# Side-chain replacements in a minibinder against a universal stress protein

This site on a universal stress protein poses a mixed chemical problem. A helix and a neighbouring strand present leucine, isoleucine and tyrosine side chains, bordered by charged residues and loops. A binder must cover the nonpolar surface while accommodating the polar groups around it.

Target sequence: MIDIERILAPTDFSTHAQQALRYACDLAERLGADLYILHVLSEIVPTGPDPLLMPVMPPQFYQEDEDRAAKSLETVLDPSWGKPRTVTTAVRWGTAAEAIVDYASEQKIDLVVIATHGRSGLSHVLLGSVAERIVREAPCPVLTIRDTGKARPNAS

Starting 66-residue binder: SAEEERYERNLRFMLRLLEIAAERDDRALEEYFVVEDPDEPATAYLQDENGNIVEVEITPAELEAQ

Structure prediction before any mutation:
């Protein structure tokens, strides 16, 4: 039996991620679970196949990005959504899929809730490469929130 | 509102999928689909202990029966 005590909802602050986060909040409330919200900051964009070509940045550059992300996470939840038992936010650096899987293992997460479309908003991508890797590698079940990227008309 | 009713139906679908996963003693789900069309059955995929993908379909009527 799956006992869901800890739910992870990664976010890139996109509208798709907000939709997934709302579901994660409402699920956490109904299950009596804790919510973990993670934002992954990409290291300076990898260029080409050689990671040794990544630029070196001064420490204060990284600190400012971390502080900005942490501050954004403080206001990411809408007060009208379900109330998780507790809310923990975190910022990590790295490749999104790896950081999410590692964080899920580190925090002993019981359910990951993710959007299948992020900041890019590609409407034809059934399962993005990040989501696919998380589904394959996560130490726990993964619930994906699919959005076609279209506003569906309510009137016929 | 119709949008809030669809959201609530999707939420109930997700809760039902988690119950099914617990009943099958499946620890990993490769993917859950959330169907945005309220008249279509909701479909999910579970991974059993051997790595096989099992499709589960929940109709709107089954969601309303809970």

All structures and outcomes here are computed, and none has been tested experimentally.

At the start, the binder's first helix lays Leu11, Met14, Leu15 and Leu18 across a patch that includes target Tyr23, Leu27 and Leu111. Each candidate is built on and compared with the parent, the best design so far.

## D26A+V35G

With D26A+V35G, computed binding goes up. Neither binder loop position had a lasting contact; now Ala26 grazes target Pro141 and Gly35 grazes target Gly149. The binder shifts, its Arg27 pairing backbones with target Val142 and its Ala28 resting on target Val135. Better seating of the strand may explain the gain, though neither replacement can be credited alone. This candidate becomes the parent.

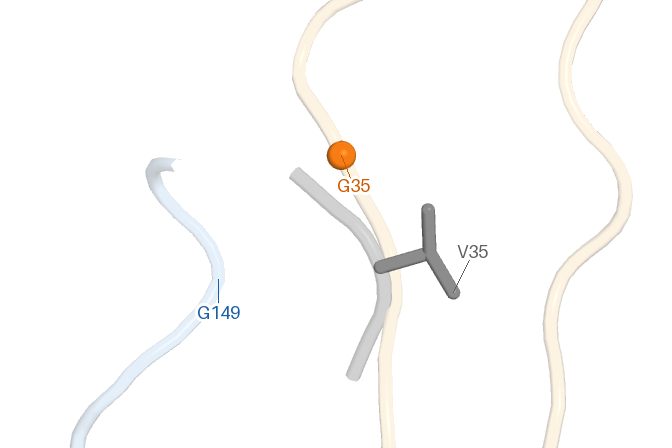
V35G beside target Gly149, with the old binder overlaid on the new pose, the old side chain gray, the new orange and the target blue. Only one of the repeated predictions is pictured each time, with dashes for its possible hydrogen bonds; the discussion ignores those that don't recur across predictions.

## L18M+Y32N

Computed binding goes down with L18M+Y32N. Binder Met18 keeps leucine's contacts with target Ile4 and Leu111 but loses Ile2. Binder position 32 trades packing against target Pro153 for a hydrogen bond to Arg146, which may not repay the lost nonpolar contact.

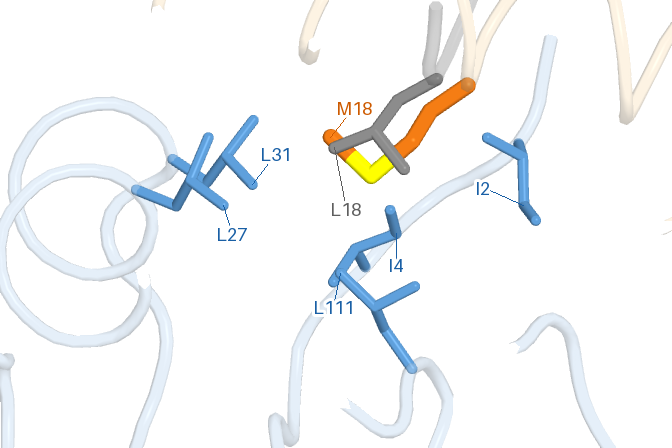
L18M among target Ile2, Ile4, Leu27, Leu31 and Leu111.

## E30I+E40Q

E30I+E40Q leaves computed binding about level, so the parent stays. Binder Glu30 lay against target Thr144 and Arg146; isoleucine meets Leu127 and makes a backbone hydrogen bond to Thr144. Binder position 40 loses its salt bridge to target Arg152. Gains and losses may cancel.

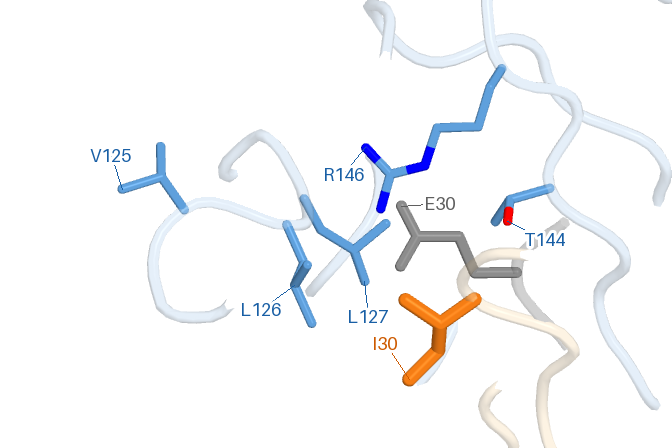
E30I near target Leu127, Thr144 and Arg146.

## N10F+E30K

For N10F+E30K, computed binding goes down sharply. Binder Phe10 touches target Tyr23 without asparagine's hydrogen bond, and binder position 30 leaves target Thr144 and Arg146 for Val135. The binder moves, losing the backbone pairing of its Leu29 and Glu31 with target Thr144. Repulsion between the new lysine and target Arg146 may contribute.

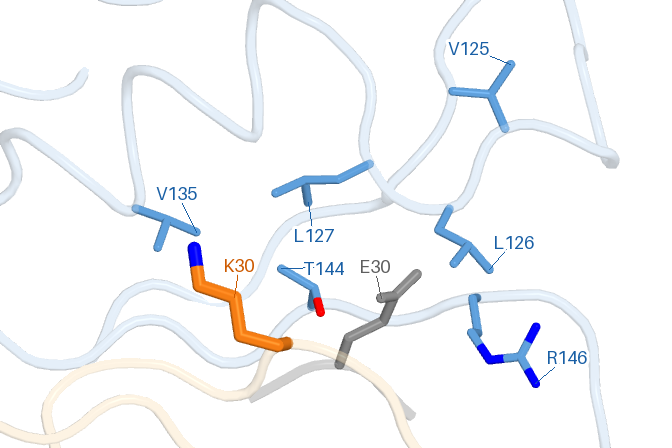
E30K with target Val135, Thr144 and Arg146.

## E19D+A21G

Computed binding goes up with E19D+A21G, and both replacements pass into the parent. Neither helix position held a target contact before. Binder Asp19 now just reaches target Met1, Gly21 stays clear, and binder Leu29 loses its packing with target Leu143. These contacts do not explain the gain.

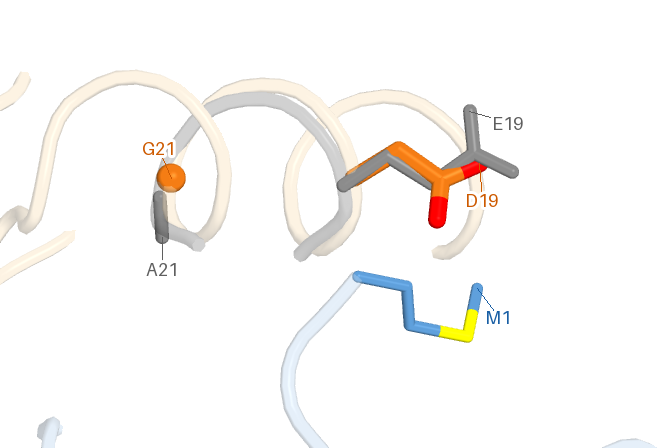
E19D+A21G with target Met1.

## A22W+I53S

A22W+I53S sends computed binding down. Binder Ala22 touched target Ile2, and tryptophan also reaches Ile4 and Pro141. Binder position 53 is off the target either way. The added contact brings no net benefit, perhaps because the indole crowds the site or serine weakens the binder's own sheet.

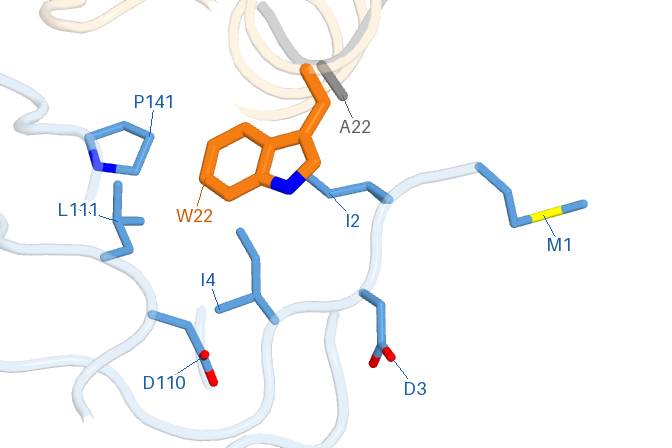
A22W among target Ile2, Ile4 and Pro141.

## N10E+E30N

With N10E+E30N, computed binding goes down. Binder Glu10 preserves the packing and hydrogen bond with target Tyr23. Binder position 30 exchanges its salt bridge to target Arg146 for a hydrogen bond to Thr144. That exchange is a plausible cost, although the new charge at position 10 could also matter.

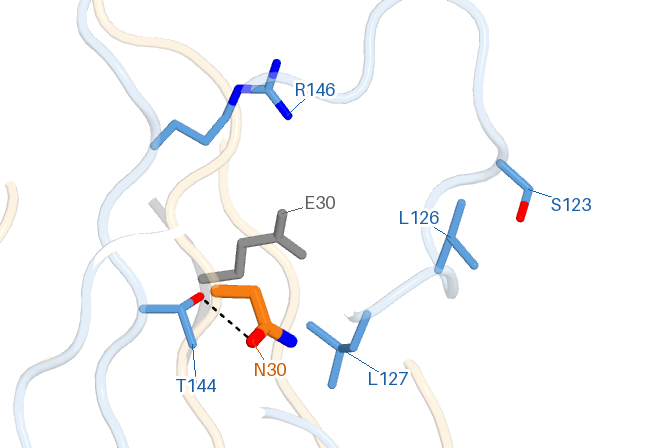
E30N near target Leu127, Thr144 and Arg146.

## L18F+G35P

Computed binding goes far down with L18F+G35P. Binder Phe18 meets target Ile4 and Leu111 as leucine did, while Pro35 loses glycine's faint contact with target Lys150. Binder Glu31 also loses its backbone bond to target Thr144, and binder Glu40 its salt bridge to target Arg152. A rigid proline or a bulky ring could disturb the strand's alignment.

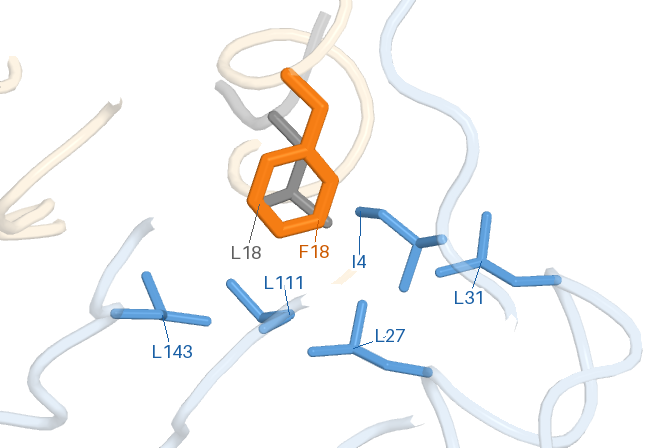
L18F among target Ile4, Leu27, Leu111 and Leu143.

## R27K+E30A

R27K+E30A brings computed binding down. Binder Lys27 keeps the backbone pairing with target Val142 but swaps packing against Val135 for a hydrogen bond to the Arg136 backbone. Binder Ala30 cannot form the salt bridge to target Arg146. The pose changes and binder Leu15 and Phe33 lose some packing, so the cost may be spread across the interface.

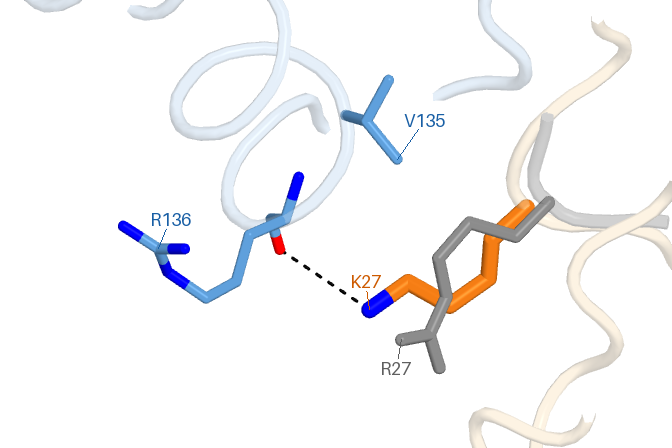
R27K beside target Val135 and Arg136.

## L11K+F33V

With L11K+F33V, computed binding goes down steeply. Binder Lys11 gains a salt bridge to target Asp26 but gives up target Leu27, and binder Glu8 loses its bridge to target Arg30. Binder Val33 drops the ring's contacts with target Ala151, Arg152 and Pro153. The new charge pair appears a poor substitute for nonpolar packing.

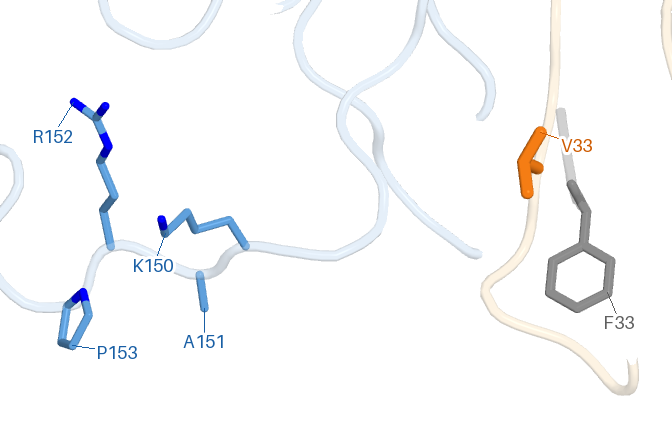
F33V with target Ala151, Arg152 and Pro153.

## Y32R+F33D

Y32R+F33D drives computed binding far down. Both binder rings lay against the target's tail. Now binder Arg32 puts positive charge beside target Arg146, Asp33 has no lasting contact, and the binder shifts. Repulsion and lost aromatic packing are both likely costs.

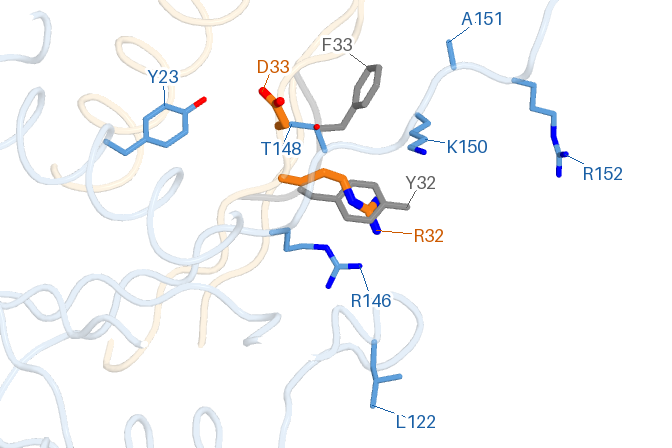
Y32R+F33D near target Arg146, Ala151 and Arg152.

## E31F

Computed binding goes up strongly with E31F, which joins the parent. Binder Glu31 paired its backbone with target Thr144; Phe31 pairs with Arg146 as well. Binder Leu11 and Phe33 gain contact with target Tyr23, and binder Leu29 with target Leu143, while some packing against target Ile4, Ala151 and Pro153 is lost.

This lone replacement earns the credit, yet its own target contacts run through the backbone. Phenylalanine favours strand geometry and removes a charge, so it may help by settling the strand and its neighbours against the target.

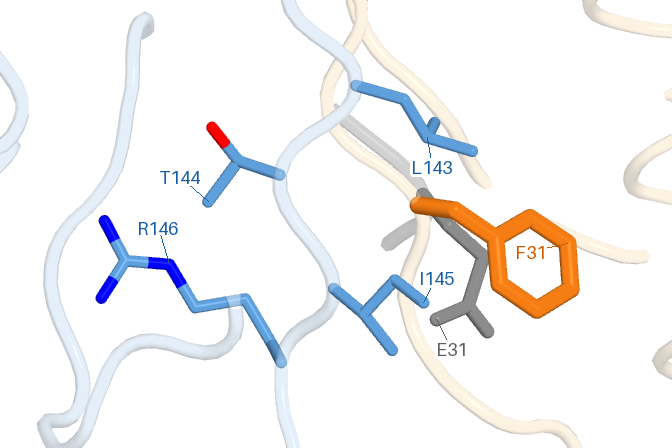
E31F alongside target Leu143, Thr144, Ile145 and Arg146.

## E30D+F31I

For E30D+F31I, computed binding goes down heavily. Binder Asp30 retains the salt bridge to target Arg146 but loses the longer glutamate's contacts with Gly121 and Leu122. Binder Ile31 keeps the backbone pairing, while binder Leu11 leaves target Tyr23. Charge and pairing alone therefore seem insufficient; reach or shape probably matters too.

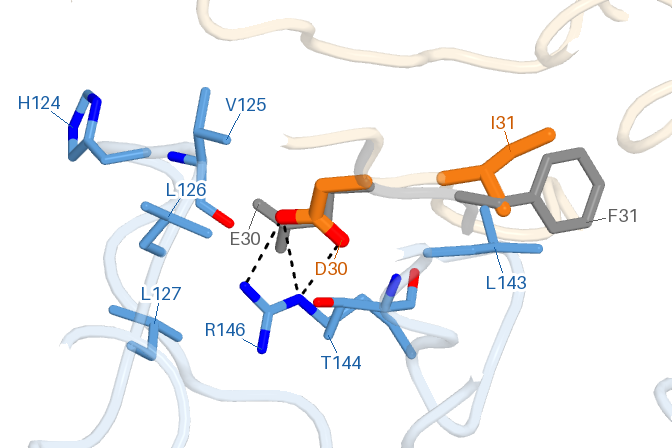
E30D+F31I near target Leu127, Leu143, Thr144 and Arg146.

## M14L+L46F

Computed binding goes down markedly with M14L+L46F. Binder Leu14 keeps target Tyr23 and Ile145 but exchanges Leu27 for Leu143. Binder position 46, previously clear of the target, now brushes its Leu122. Flexible methionine may fit better between the target's helix and strand, or the new ring may strain the binder's fold.

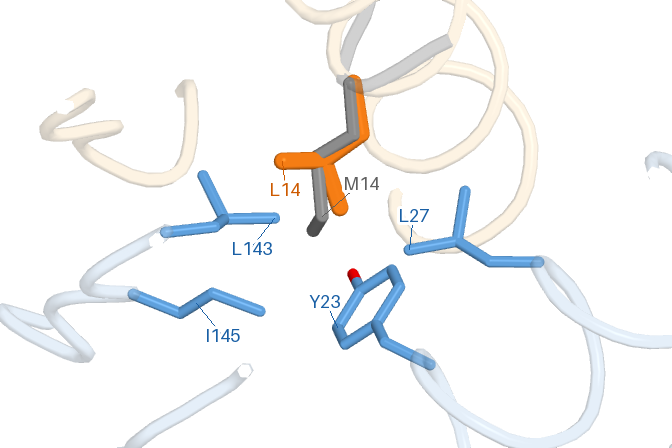
M14L among target Tyr23, Leu27, Leu143 and Ile145.

## E30G+F33L

With E30G+F33L, computed binding is essentially unchanged, and the parent is kept. Binder Gly30 gives up the salt bridge to target Arg146 and the contacts with Gly121 and Leu122. Binder Leu33 keeps phenylalanine's target partners, including Tyr23 and Ile145, and adds a backbone bond to Arg146. That bond may compensate, or the glutamate may matter less than its contacts suggest.

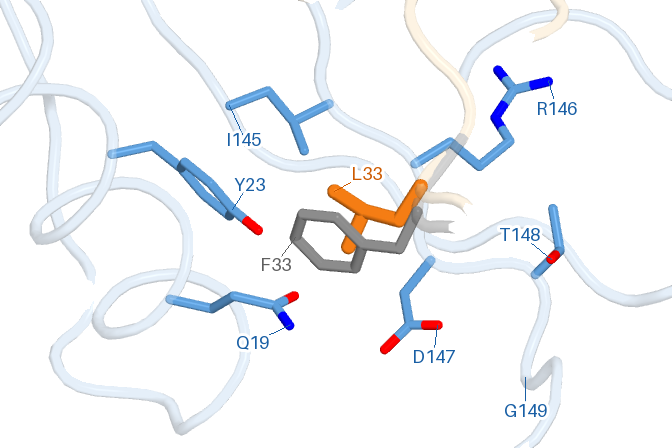
F33L with target Tyr23, Ile145, Arg146 and Asp147.

## R6N

Computed binding holds roughly steady with R6N, which is not carried forward. Neither side chain at this binder helix position engages the target. Binder Asn10 loses its hydrogen bond to target Tyr23, suggesting that this bond is dispensable.

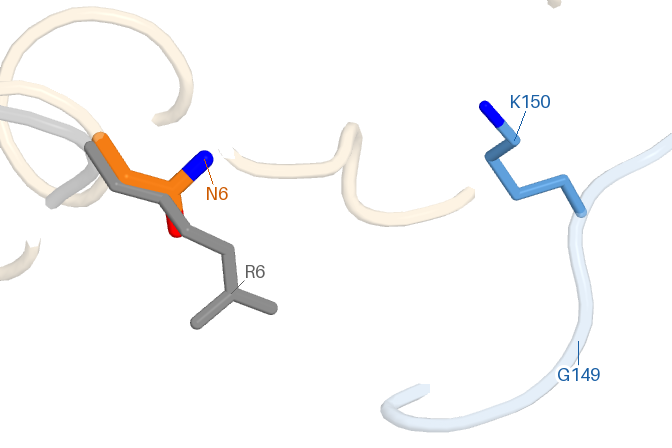
R6N with target Gly149 and Lys150.

## E30N+E40I

E30N+E40I takes computed binding far down. Binder Asn30 hydrogen-bonds to target Thr144 in place of glutamate's contacts with Gly121, Leu122 and Arg146, and the pose moves. Binder position 40 is off the target before and after. Since glycine at position 30 is tolerated alongside F33L, the missing salt bridge is probably only part of the explanation.

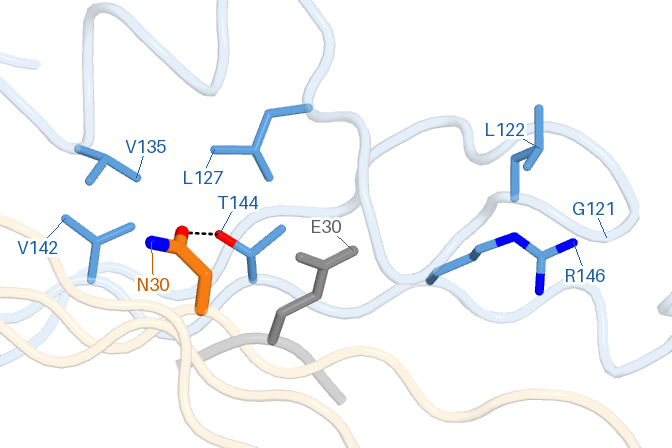
E30N among target Gly121, Leu122, Thr144 and Arg146.

## The resulting design and what the target favours

The best design is the E31F candidate, carrying E19D+A21G+D26A+E31F+V35G. Its computed binding is far above that of the start, and its interface is predicted with confidence.

Final sequence: SAEEERYERNLRFMLRLLDIGAERDARALEFYFVGEDPDEPATAYLQDENGNIVEVEITPAELEAQ

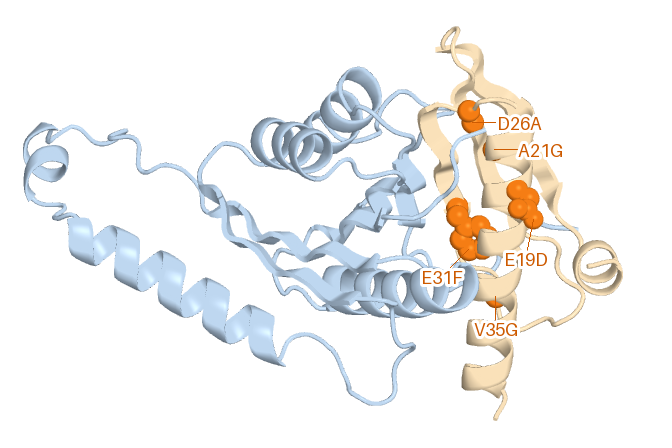
The final complex, with the target pale blue, the binder pale orange and side chains that differ from the start as orange spheres.

The predictions favour a nonpolar helix face beside a paired strand. On the helix, binder Leu11, Met14, Leu15 and Leu18 cover target Tyr23, Leu27, Leu31, Leu111 and Ile145. At the polar rim, binder Tyr7 hydrogen-bonds to target Asp26, and binder Glu8 pairs with target Arg30.

Along the strand, the backbones of binder Arg27, Leu29 and Phe31 pair with target Val142, Thr144 and Arg146. Phenylalanine over glutamate at binder position 31 is the clearest preference. Binder position 32 appears to suit tyrosine, and position 33 a sizeable hydrophobe such as phenylalanine or leucine. Glutamate at binder position 30 reaches both target Arg146 and Leu122, although isoleucine and glycine are each tolerated in one combination. Binder Tyr45 and Ile53 also cover target Leu122.

The cautions are less certain because they come from paired replacements. The predictions disfavour positive charge near target Arg146, charged residues at binder positions 11 and 33, extra bulk at 18 and 22, asparagine at 30 and proline at 35. Above all, they favour side chains that keep the strand paired and the nonpolar patch covered.